A nanobody against a DUF1330 domain protein, mutation by mutation

The surface this nanobody covers is made of the ends of a few beta strands and the loops beside them. It offers an exposed phenylalanine, a glutamine, an acidic glutamate and, to one side, a glycine-proline-alanine loop. The target is a DUF1330 domain-containing protein from Gammaproteobacteria. Every structure and binding effect described here is a computer prediction, and none is measured.

Target sequence: MAAYVIFNYLQVFDEEKILDYRRQAHPTVGKYGGRVNVGPGEMLVLEGPASCFMIIAEFADVASARAWYESPEYQAARAIREQAAEVQVSIVPVRDR

Starting nanobody: QVQLQESGGGLVQPGGSLRLSCIASGRTDSIYTMGWFRQVPGKERTFVSGINLKRDKTYYVNSVKGRFTISRDRAKNTVYLQMNSLKPEDTAVYYCAARLVRERDYYWGQGTQVTVSS

This is the structural model for those sequences.
Amino acid sequence: MAAYVIFNYLQVFDEEKILDYRRQAHPTVGKYGGRVNVGPGEMLVLEGPASCFMIIAEFADVASARAWYESPEYQAARAIREQAAEVQVSIVPVRDR
Amino acid sequence: QVQLQESGGGLVQPGGSLRLSCIASGRTDSIYTMGWFRQVPGKERTFVSGINLKRDKTYYVNSVKGRFTISRDRAKNTVYLQMNSLKPEDTAVYYCAARLVRERDYYWGQGTQVTVSS
Repeated sequence: MAAYVIFNYLQVFDEEKILDYRRQAHPTVGKYGGRVNVGPGEMLVLEGPASCFMIIAEFADVASARAWYESPEYQAARAIREQAAEVQVSIVPVRDR
Repeated sequence: QVQLQESGGGLVQPGGSLRLSCIASGRTDSIYTMGWFRQVPGKERTFVSGINLKRDKTYYVNSVKGRFTISRDRAKNTVYLQMNSLKPEDTAVYYCAARLVRERDYYWGQGTQVTVSS
């Protein structure tokens, strides 16, 4: 069952650090079989607090997404953004239909 | 539609402390984030510290983490920046900033000068 990892950037404080984070994090996604389906761009917020943008990556399953998120490579990149932005990160399994 | 007023700047010796205050007025119930940026002449404003007012989660640039503490007083619509162990590198004009729930751009205060020198 495929899974999405959804990054909701609620607030960006330090744009330069976020660019650095993305440069470091991007190569780690493919290593775990993932790919970015939705990159940064315009987002129309219909309800709730303002948000800057979303990133959505797709993985083969939840286990692969978790393994990537918890990997030493990704965690090193994640540290760059920790104080530069407020980000909600979720893993969402794709429903079978 | 938000007004921000800073206070607390001044001249201090290296190793000293200052406490900045920022009082918000106007549409204060719509503020999502408040924080502090600083600017040295000839350079862009850079992030120092922020606080998410819904979750009380705090953020700091690495160079001030452990030395500066951001906090808030809900009743007074006020955000504070306690600046300890001040260094000459901290010399700048400090600006209070606020972002409303439905808006992406910051509202800015007028700035308060902090000077750290012996």

Numbering runs sequentially along each chain, with no antibody scheme applied. In the starting model, the binder's Thr33, Phe47 and Tyr59 gather around target Phe13. CDR2 meets target Glu86, while CDR3 reaches target Gln11 and the loop from Gly48 to Ala50. Each candidate is built on the best design so far, which I call the reference, and all mutations are in the binder.

The first candidate changes asparagine 52 to valine and arginine 55 to lysine, both in CDR2, and it is predicted to bind more strongly than the start. Asn52 hydrogen bonds to target Glu86, whereas Val52 lies against both Glu86 and Phe13. Lys55 keeps the salt bridge that arginine makes with Glu86. Elsewhere, binder Thr33 picks up target Gln11 and binder Phe47 touches target Asp14. Extra nonpolar cover for the Phe13 ring is a plausible explanation, though the two mutations cannot be credited separately. This becomes the reference.

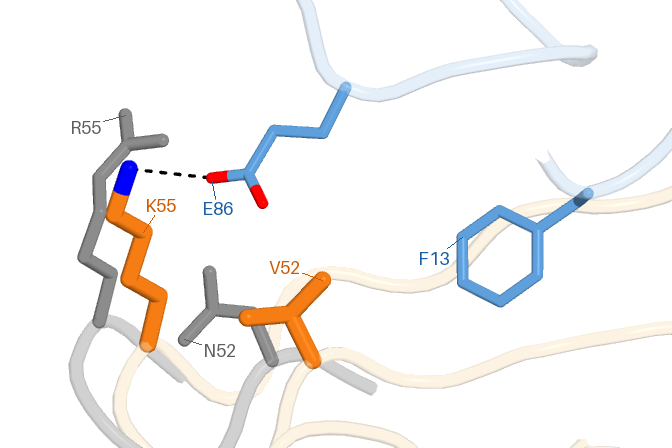
Asparagine 52 to valine and arginine 55 to lysine beside target Phe13 and Glu86, with old side chains gray, new ones orange and target residues blue. In every panel, a dashed line is a polar contact in that particular model; the text counts only contacts that most of the models share.

Carrying valine 52 to histidine and arginine 99 to serine, the binder is predicted to bind far worse than the reference. In CDR3, Arg99 normally hydrogen bonds to the backbone of target Leu10 and to Gln11, which it also leans on. Serine is likely too short for that job, and histidine may fit poorly in valine's place. The model finds no reliable placement for this candidate, so either could be responsible.

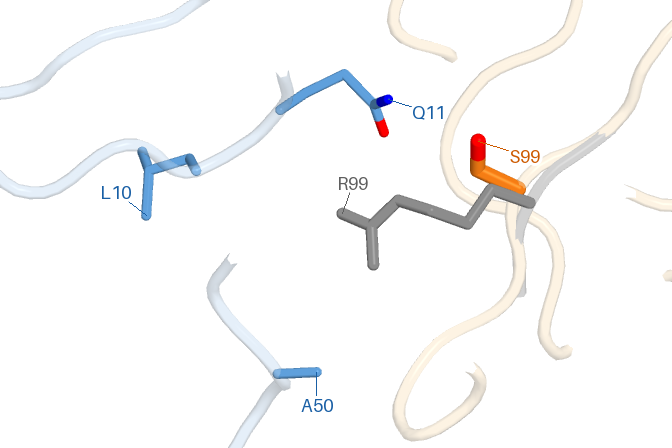
Arginine 99 to serine, overlaid on the earlier design's pose, with target Leu10, Gln11 and Ala50.

With tyrosine 59 to arginine, predicted binding worsens sharply. This CDR2 tyrosine rests against target Phe13, Gln83, Ala85 and Glu86, and the arginine version has no convincing docked structure. A positive charge near a glutamate sounds attractive, but a flexible, charged side chain presumably cannot replace the flat ring that fits among these residues.

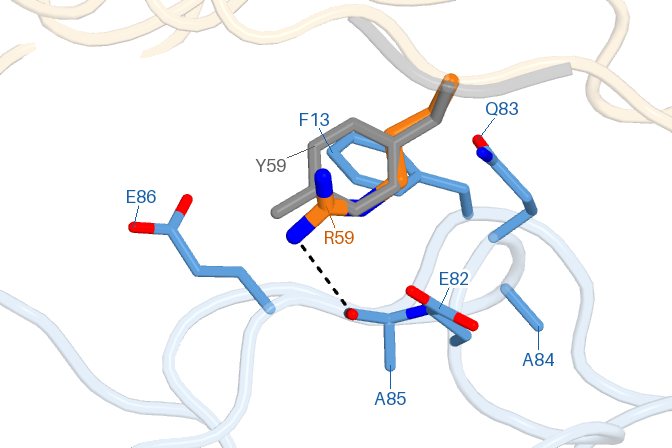
Tyrosine 59 to arginine, with target Phe13 and the stretch from Glu82 to Glu86.

Judged against the reference, tyrosine 32 to histidine with glycine 50 to leucine confers greatly diminished predicted binding. Tyr32 in CDR1 hydrogen bonds to target Glu86, and Gly50 in CDR2 just grazes Phe13. The candidate cannot be placed with confidence. Leucine may fill space that the target's ring needs, but this pair does not separate that from the effect of histidine.

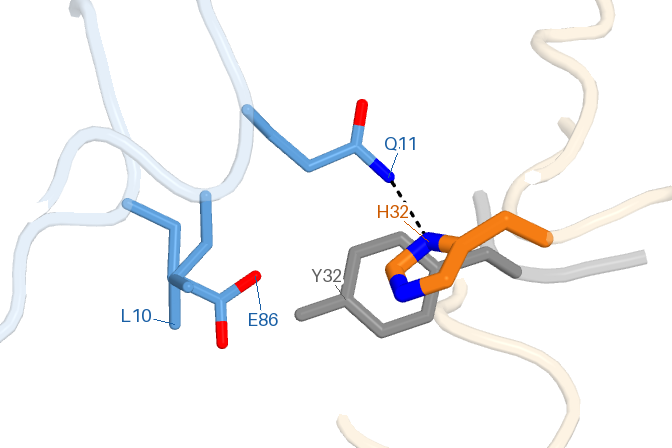
Tyrosine 32 to histidine, with target Leu10, Gln11 and Glu86.

Tyrosine 59 to serine with arginine 99 to glutamine leaves the nanobody a much weaker binder in the prediction, again without a dependable structure. Serine removes the ring beside target Phe13, and glutamine offers less reach and no charge at the contact with Leu10 and Gln11. Both parts of the interface are disturbed at once, so their shares of the loss are unknown.

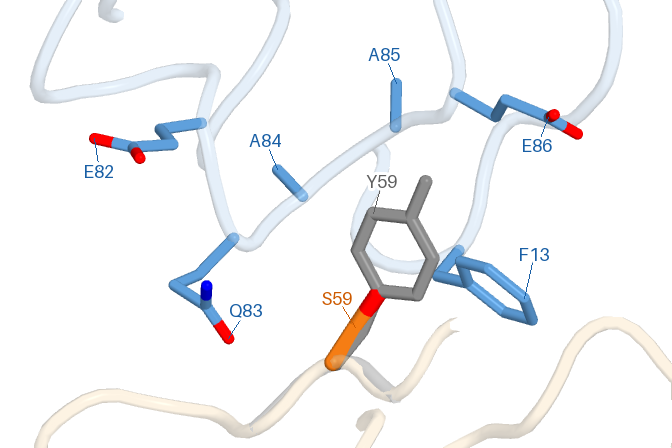
Tyrosine 59 to serine, overlaid on the earlier design's pose, with target Phe13 and Glu82 through Glu86.

The tyrosine 32 to leucine variant is expected to bind about as strongly as the reference. Leucine gives up the hydrogen bond to target Glu86 and makes no lasting contact of its own. Binder Tyr59 gains target Ala84 and the Tyr60 backbone bonds to target Lys17, while binder Val101 loses Pro49 and binder Lys65 comes near the like charge of Lys17. The Tyr32 bond seems dispensable, or these shifts offset its loss. The reference keeps tyrosine.

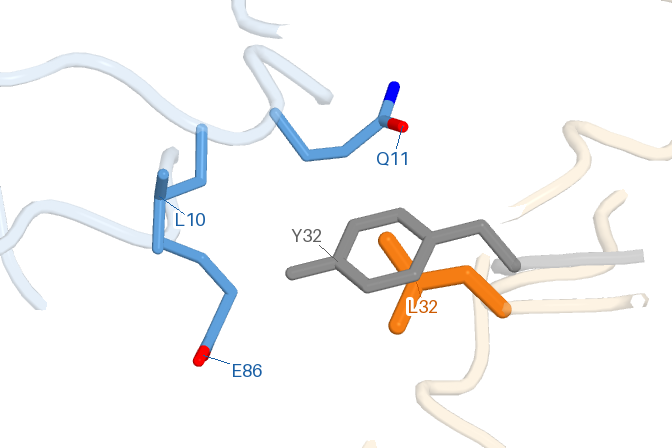
Tyrosine 32 to leucine, with target Leu10, Gln11 and Glu86.

Carrying valine 52 to serine alone, the binder is expected to bind far worse, and its position on the target becomes uncertain. Serine is probably too small and polar to reproduce valine's packing against target Phe13 and Glu86. The starting asparagine is polar too and still docks, so filling the space may matter as well as being hydrophobic.

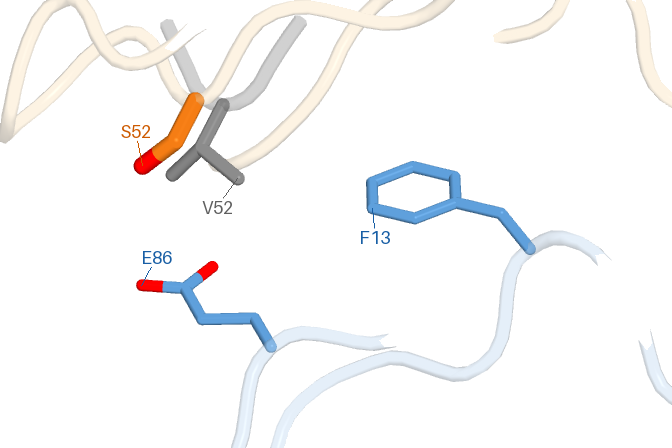
Valine 52 to serine, with target Phe13 and Glu86.

With arginine 102 to tyrosine, modelled binding improves greatly. In the reference, this CDR3 arginine only brushes target Gly48 and Ala50. Tyrosine settles against Gly48 and Pro49, and binder Arg99 gains a hydrogen bond to the Ala50 backbone. Glycine leaves the main chain exposed and proline presents a nonpolar ring, both good partners for an aromatic face, which likely explains the gain. This is the new reference.

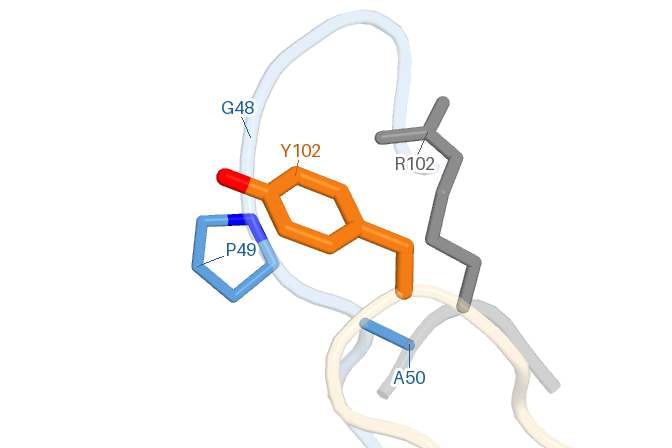
Arginine 102 to tyrosine, with target Gly48, Pro49 and Ala50.

Relative to that design, methionine 34 to tyrosine with glutamate 103 to histidine confers diminished predicted binding. Before and after, position 34 in CDR1 hardly reaches target Phe13, and position 103 in CDR3 hardly reaches Ala50. The changes appear elsewhere: binder Lys55, Lys57 and Tyr59 lose their polar links to target Glu86, although Tyr32 bonds to it and the Tyr60 backbone bonds to Gln83. Position 34 usually points into a nanobody's core, so an indirect shift is possible, but direct contacts do not explain the result.

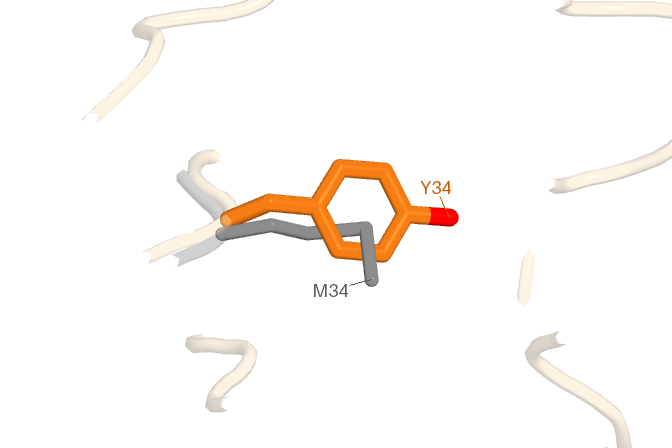
Methionine 34 to tyrosine, with no target residue near enough to draw.

Tyrosine 32 to arginine with tyrosine 102 back to arginine leaves a weaker predicted binder. Arg32 trades packing on target Leu10 for a salt bridge with Glu86, while binder Lys57 and Tyr59 lose their bonds to that glutamate. Arg102 touches Gly48 but gives up Pro49. Losing the ring at 102 is the likely cost, given the earlier single mutation, and the new salt bridge may merely displace other partners.

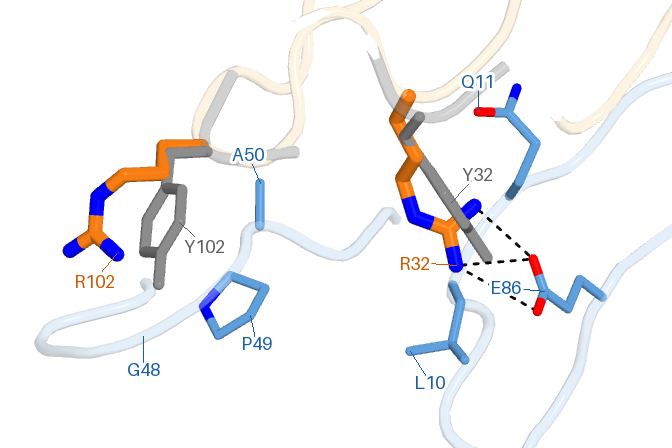
Tyrosine 32 to arginine and tyrosine 102 to arginine, with target Leu10, Gln11, Gly48 through Ala50 and Glu86.

The variant with lysine 57 to phenylalanine and valine 101 to arginine is predicted to bind far less strongly, and it yields no trustworthy complex. Lys57 in CDR2 forms salt bridges with target Glu82 and Glu86, which phenylalanine cannot do. Val101 in CDR3 sits against target Pro49 and pairs backbone to backbone with Ala50, a snug setting that may not suit a long, charged side chain. Either change could account for the drop.

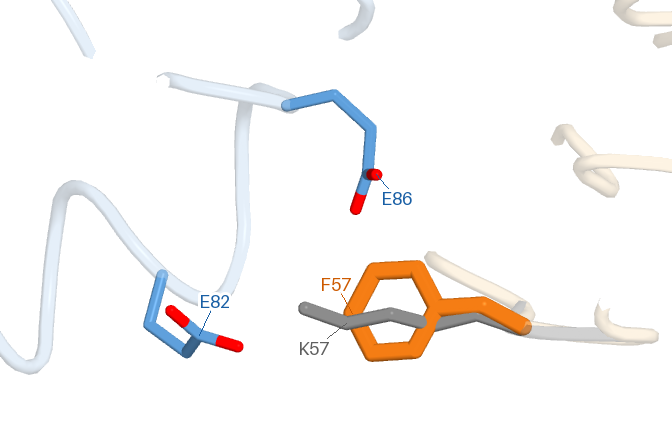
Lysine 57 to phenylalanine, overlaid on the earlier design's pose, with target Glu82 and Glu86.

Carrying tyrosine 102 to proline, the binder is predicted to bind far worse than the reference. The packing against target Gly48 and Pro49 disappears, leaving a faint touch on Ala50. Binder Arg99 and Val101 also lose their hydrogen bonds to the Ala50 backbone, and Arg104 loses its bond to the Ser51 backbone. Proline restricts the main chain, so it probably reshapes CDR3 as well as removing the aromatic ring.

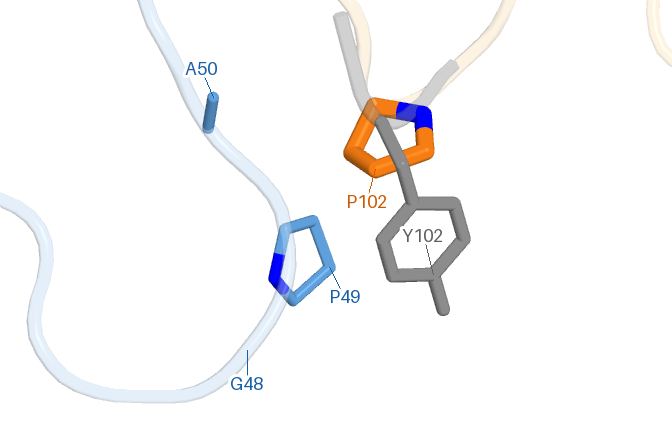
Tyrosine 102 to proline, with target Gly48, Pro49 and Ala50.

With isoleucine 51 to alanine and tyrosine 59 to tryptophan, computed binding worsens severely, and no clear docking emerges. Ile51 scarcely contacts target Phe13 but may support CDR2 from within. Tyr59 here touches Phe13 and Gln83 through Glu86, and hydrogen bonds to that glutamate. Tryptophan stays aromatic but is bulkier and lacks the hydroxyl. It may not fit, though the alanine prevents a firm conclusion.

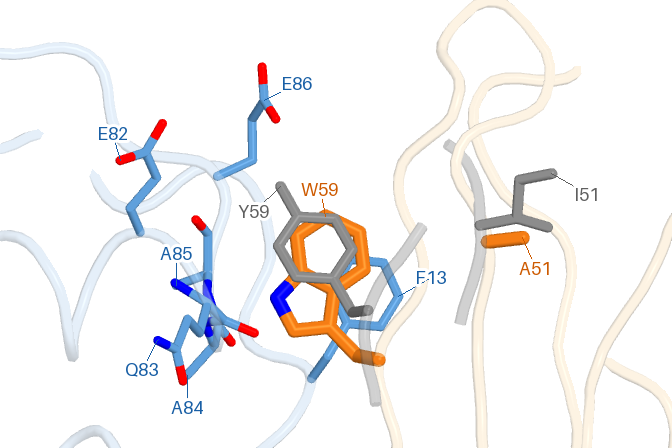
Isoleucine 51 to alanine and tyrosine 59 to tryptophan, with target Phe13 and Glu82 through Glu86.

Judged against the reference, valine 101 to isoleucine with tyrosine 106 to tryptophan confers improved predicted binding. Ile101 preserves the packing on target Pro49 and the backbone bond to Ala50. Further along CDR3, Trp106 exchanges tyrosine's hydrogen bond to target Gln11 for packing against both Gln11 and Phe13. Binder Tyr32 and Tyr60 regain bonds to Glu86 and Gln83, while Lys57 and Tyr59 lose theirs to Glu86, and Asn62 loses one to target Lys17. Broader nonpolar contact plausibly drives the gain, though neither mutation is tested alone. Both go into the reference.

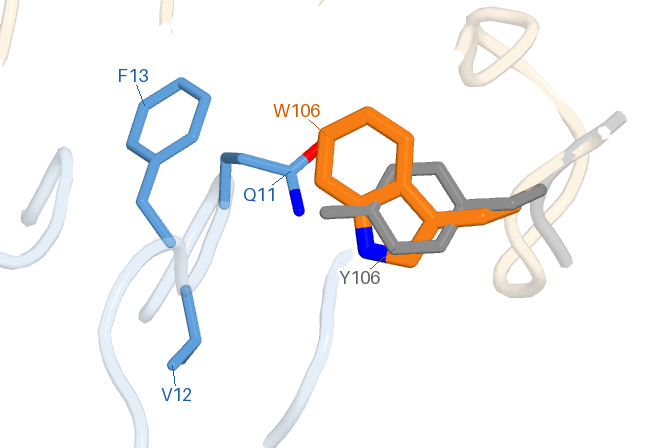
Tyrosine 106 to tryptophan, with target Gln11, Val12 and Phe13.

Tyrosine 32 to histidine, this time by itself, leaves the nanobody a weaker binder by prediction. Histidine keeps the hydrogen bond to target Glu86, but binder Val52 loses its packing on Phe13 and Glu86, and Phe47 loses target Asp14. Since leucine is tolerated earlier without that bond, the trouble seems to lie in how histidine shifts the surrounding interface.

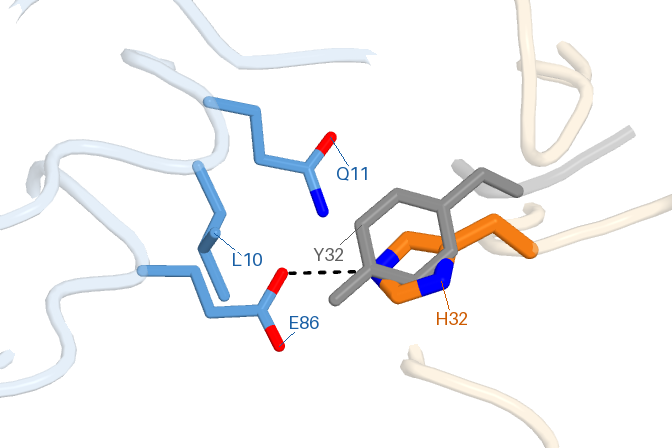
Tyrosine 32 to histidine, with target Leu10, Gln11 and Glu86.

The serine 30 to aspartate variant is expected to bind about as strongly as the reference. Neither side chain at this CDR1 position makes a persistent contact with the target, so the added charge has little to act on. Serine stays.

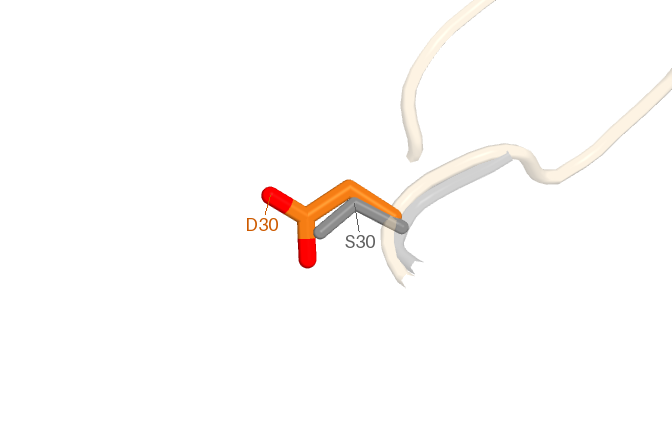
Serine 30 to aspartate, with no target residue near enough to draw.

The best design overall therefore carries asparagine 52 to valine, arginine 55 to lysine, valine 101 to isoleucine, arginine 102 to tyrosine and tyrosine 106 to tryptophan. It is predicted to bind far better than the start, with a confidently modelled interface.

Final nanobody: QVQLQESGGGLVQPGGSLRLSCIASGRTDSIYTMGWFRQVPGKERTFVSGIVLKKDKTYYVNSVKGRFTISRDRAKNTVYLQMNSLKPEDTAVYYCAARLIYERDWYWGQGTQVTVSS

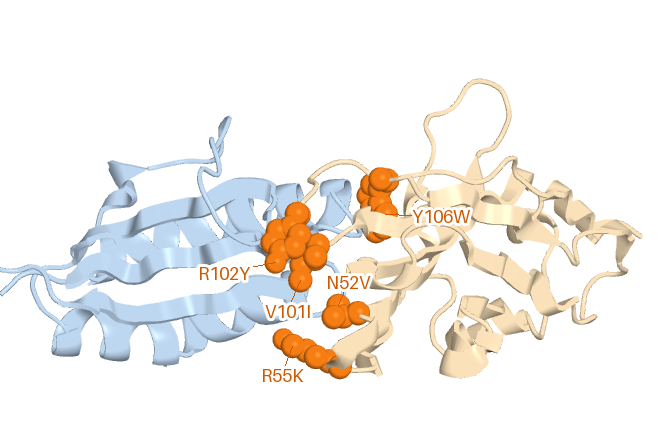
The whole final complex, with the target pale blue, the binder pale orange and side chains that differ from the start as orange spheres.

For this target, the predictions favor close packing around Phe13, supplied by binder Thr33, Phe47, valine at 52, tyrosine at 59 and tryptophan at 106. At the target's Gly48 to Ala50 loop, they favor an aromatic ring at binder position 102 and a branched hydrophobic residue at 101 that keeps its backbone bond. Polar contacts complete the interface, with binder Arg99 reaching target Leu10 and Gln11, Arg104 reaching the Met43 and Ser51 backbones, and Lys55 and Tyr32 meeting Glu86.

The clearest things to avoid are serine at 52, arginine at 59, proline at 102 and histidine at 32, each predicted to weaken binding on its own. Replacing Gly50, Ile51, Lys57 or Arg99 also looks risky, although that evidence comes only from paired mutations. Overall, the predictions favor side chains that fit closely against the target's Phe13 and Pro49 rings while preserving the CDR3 backbone contacts.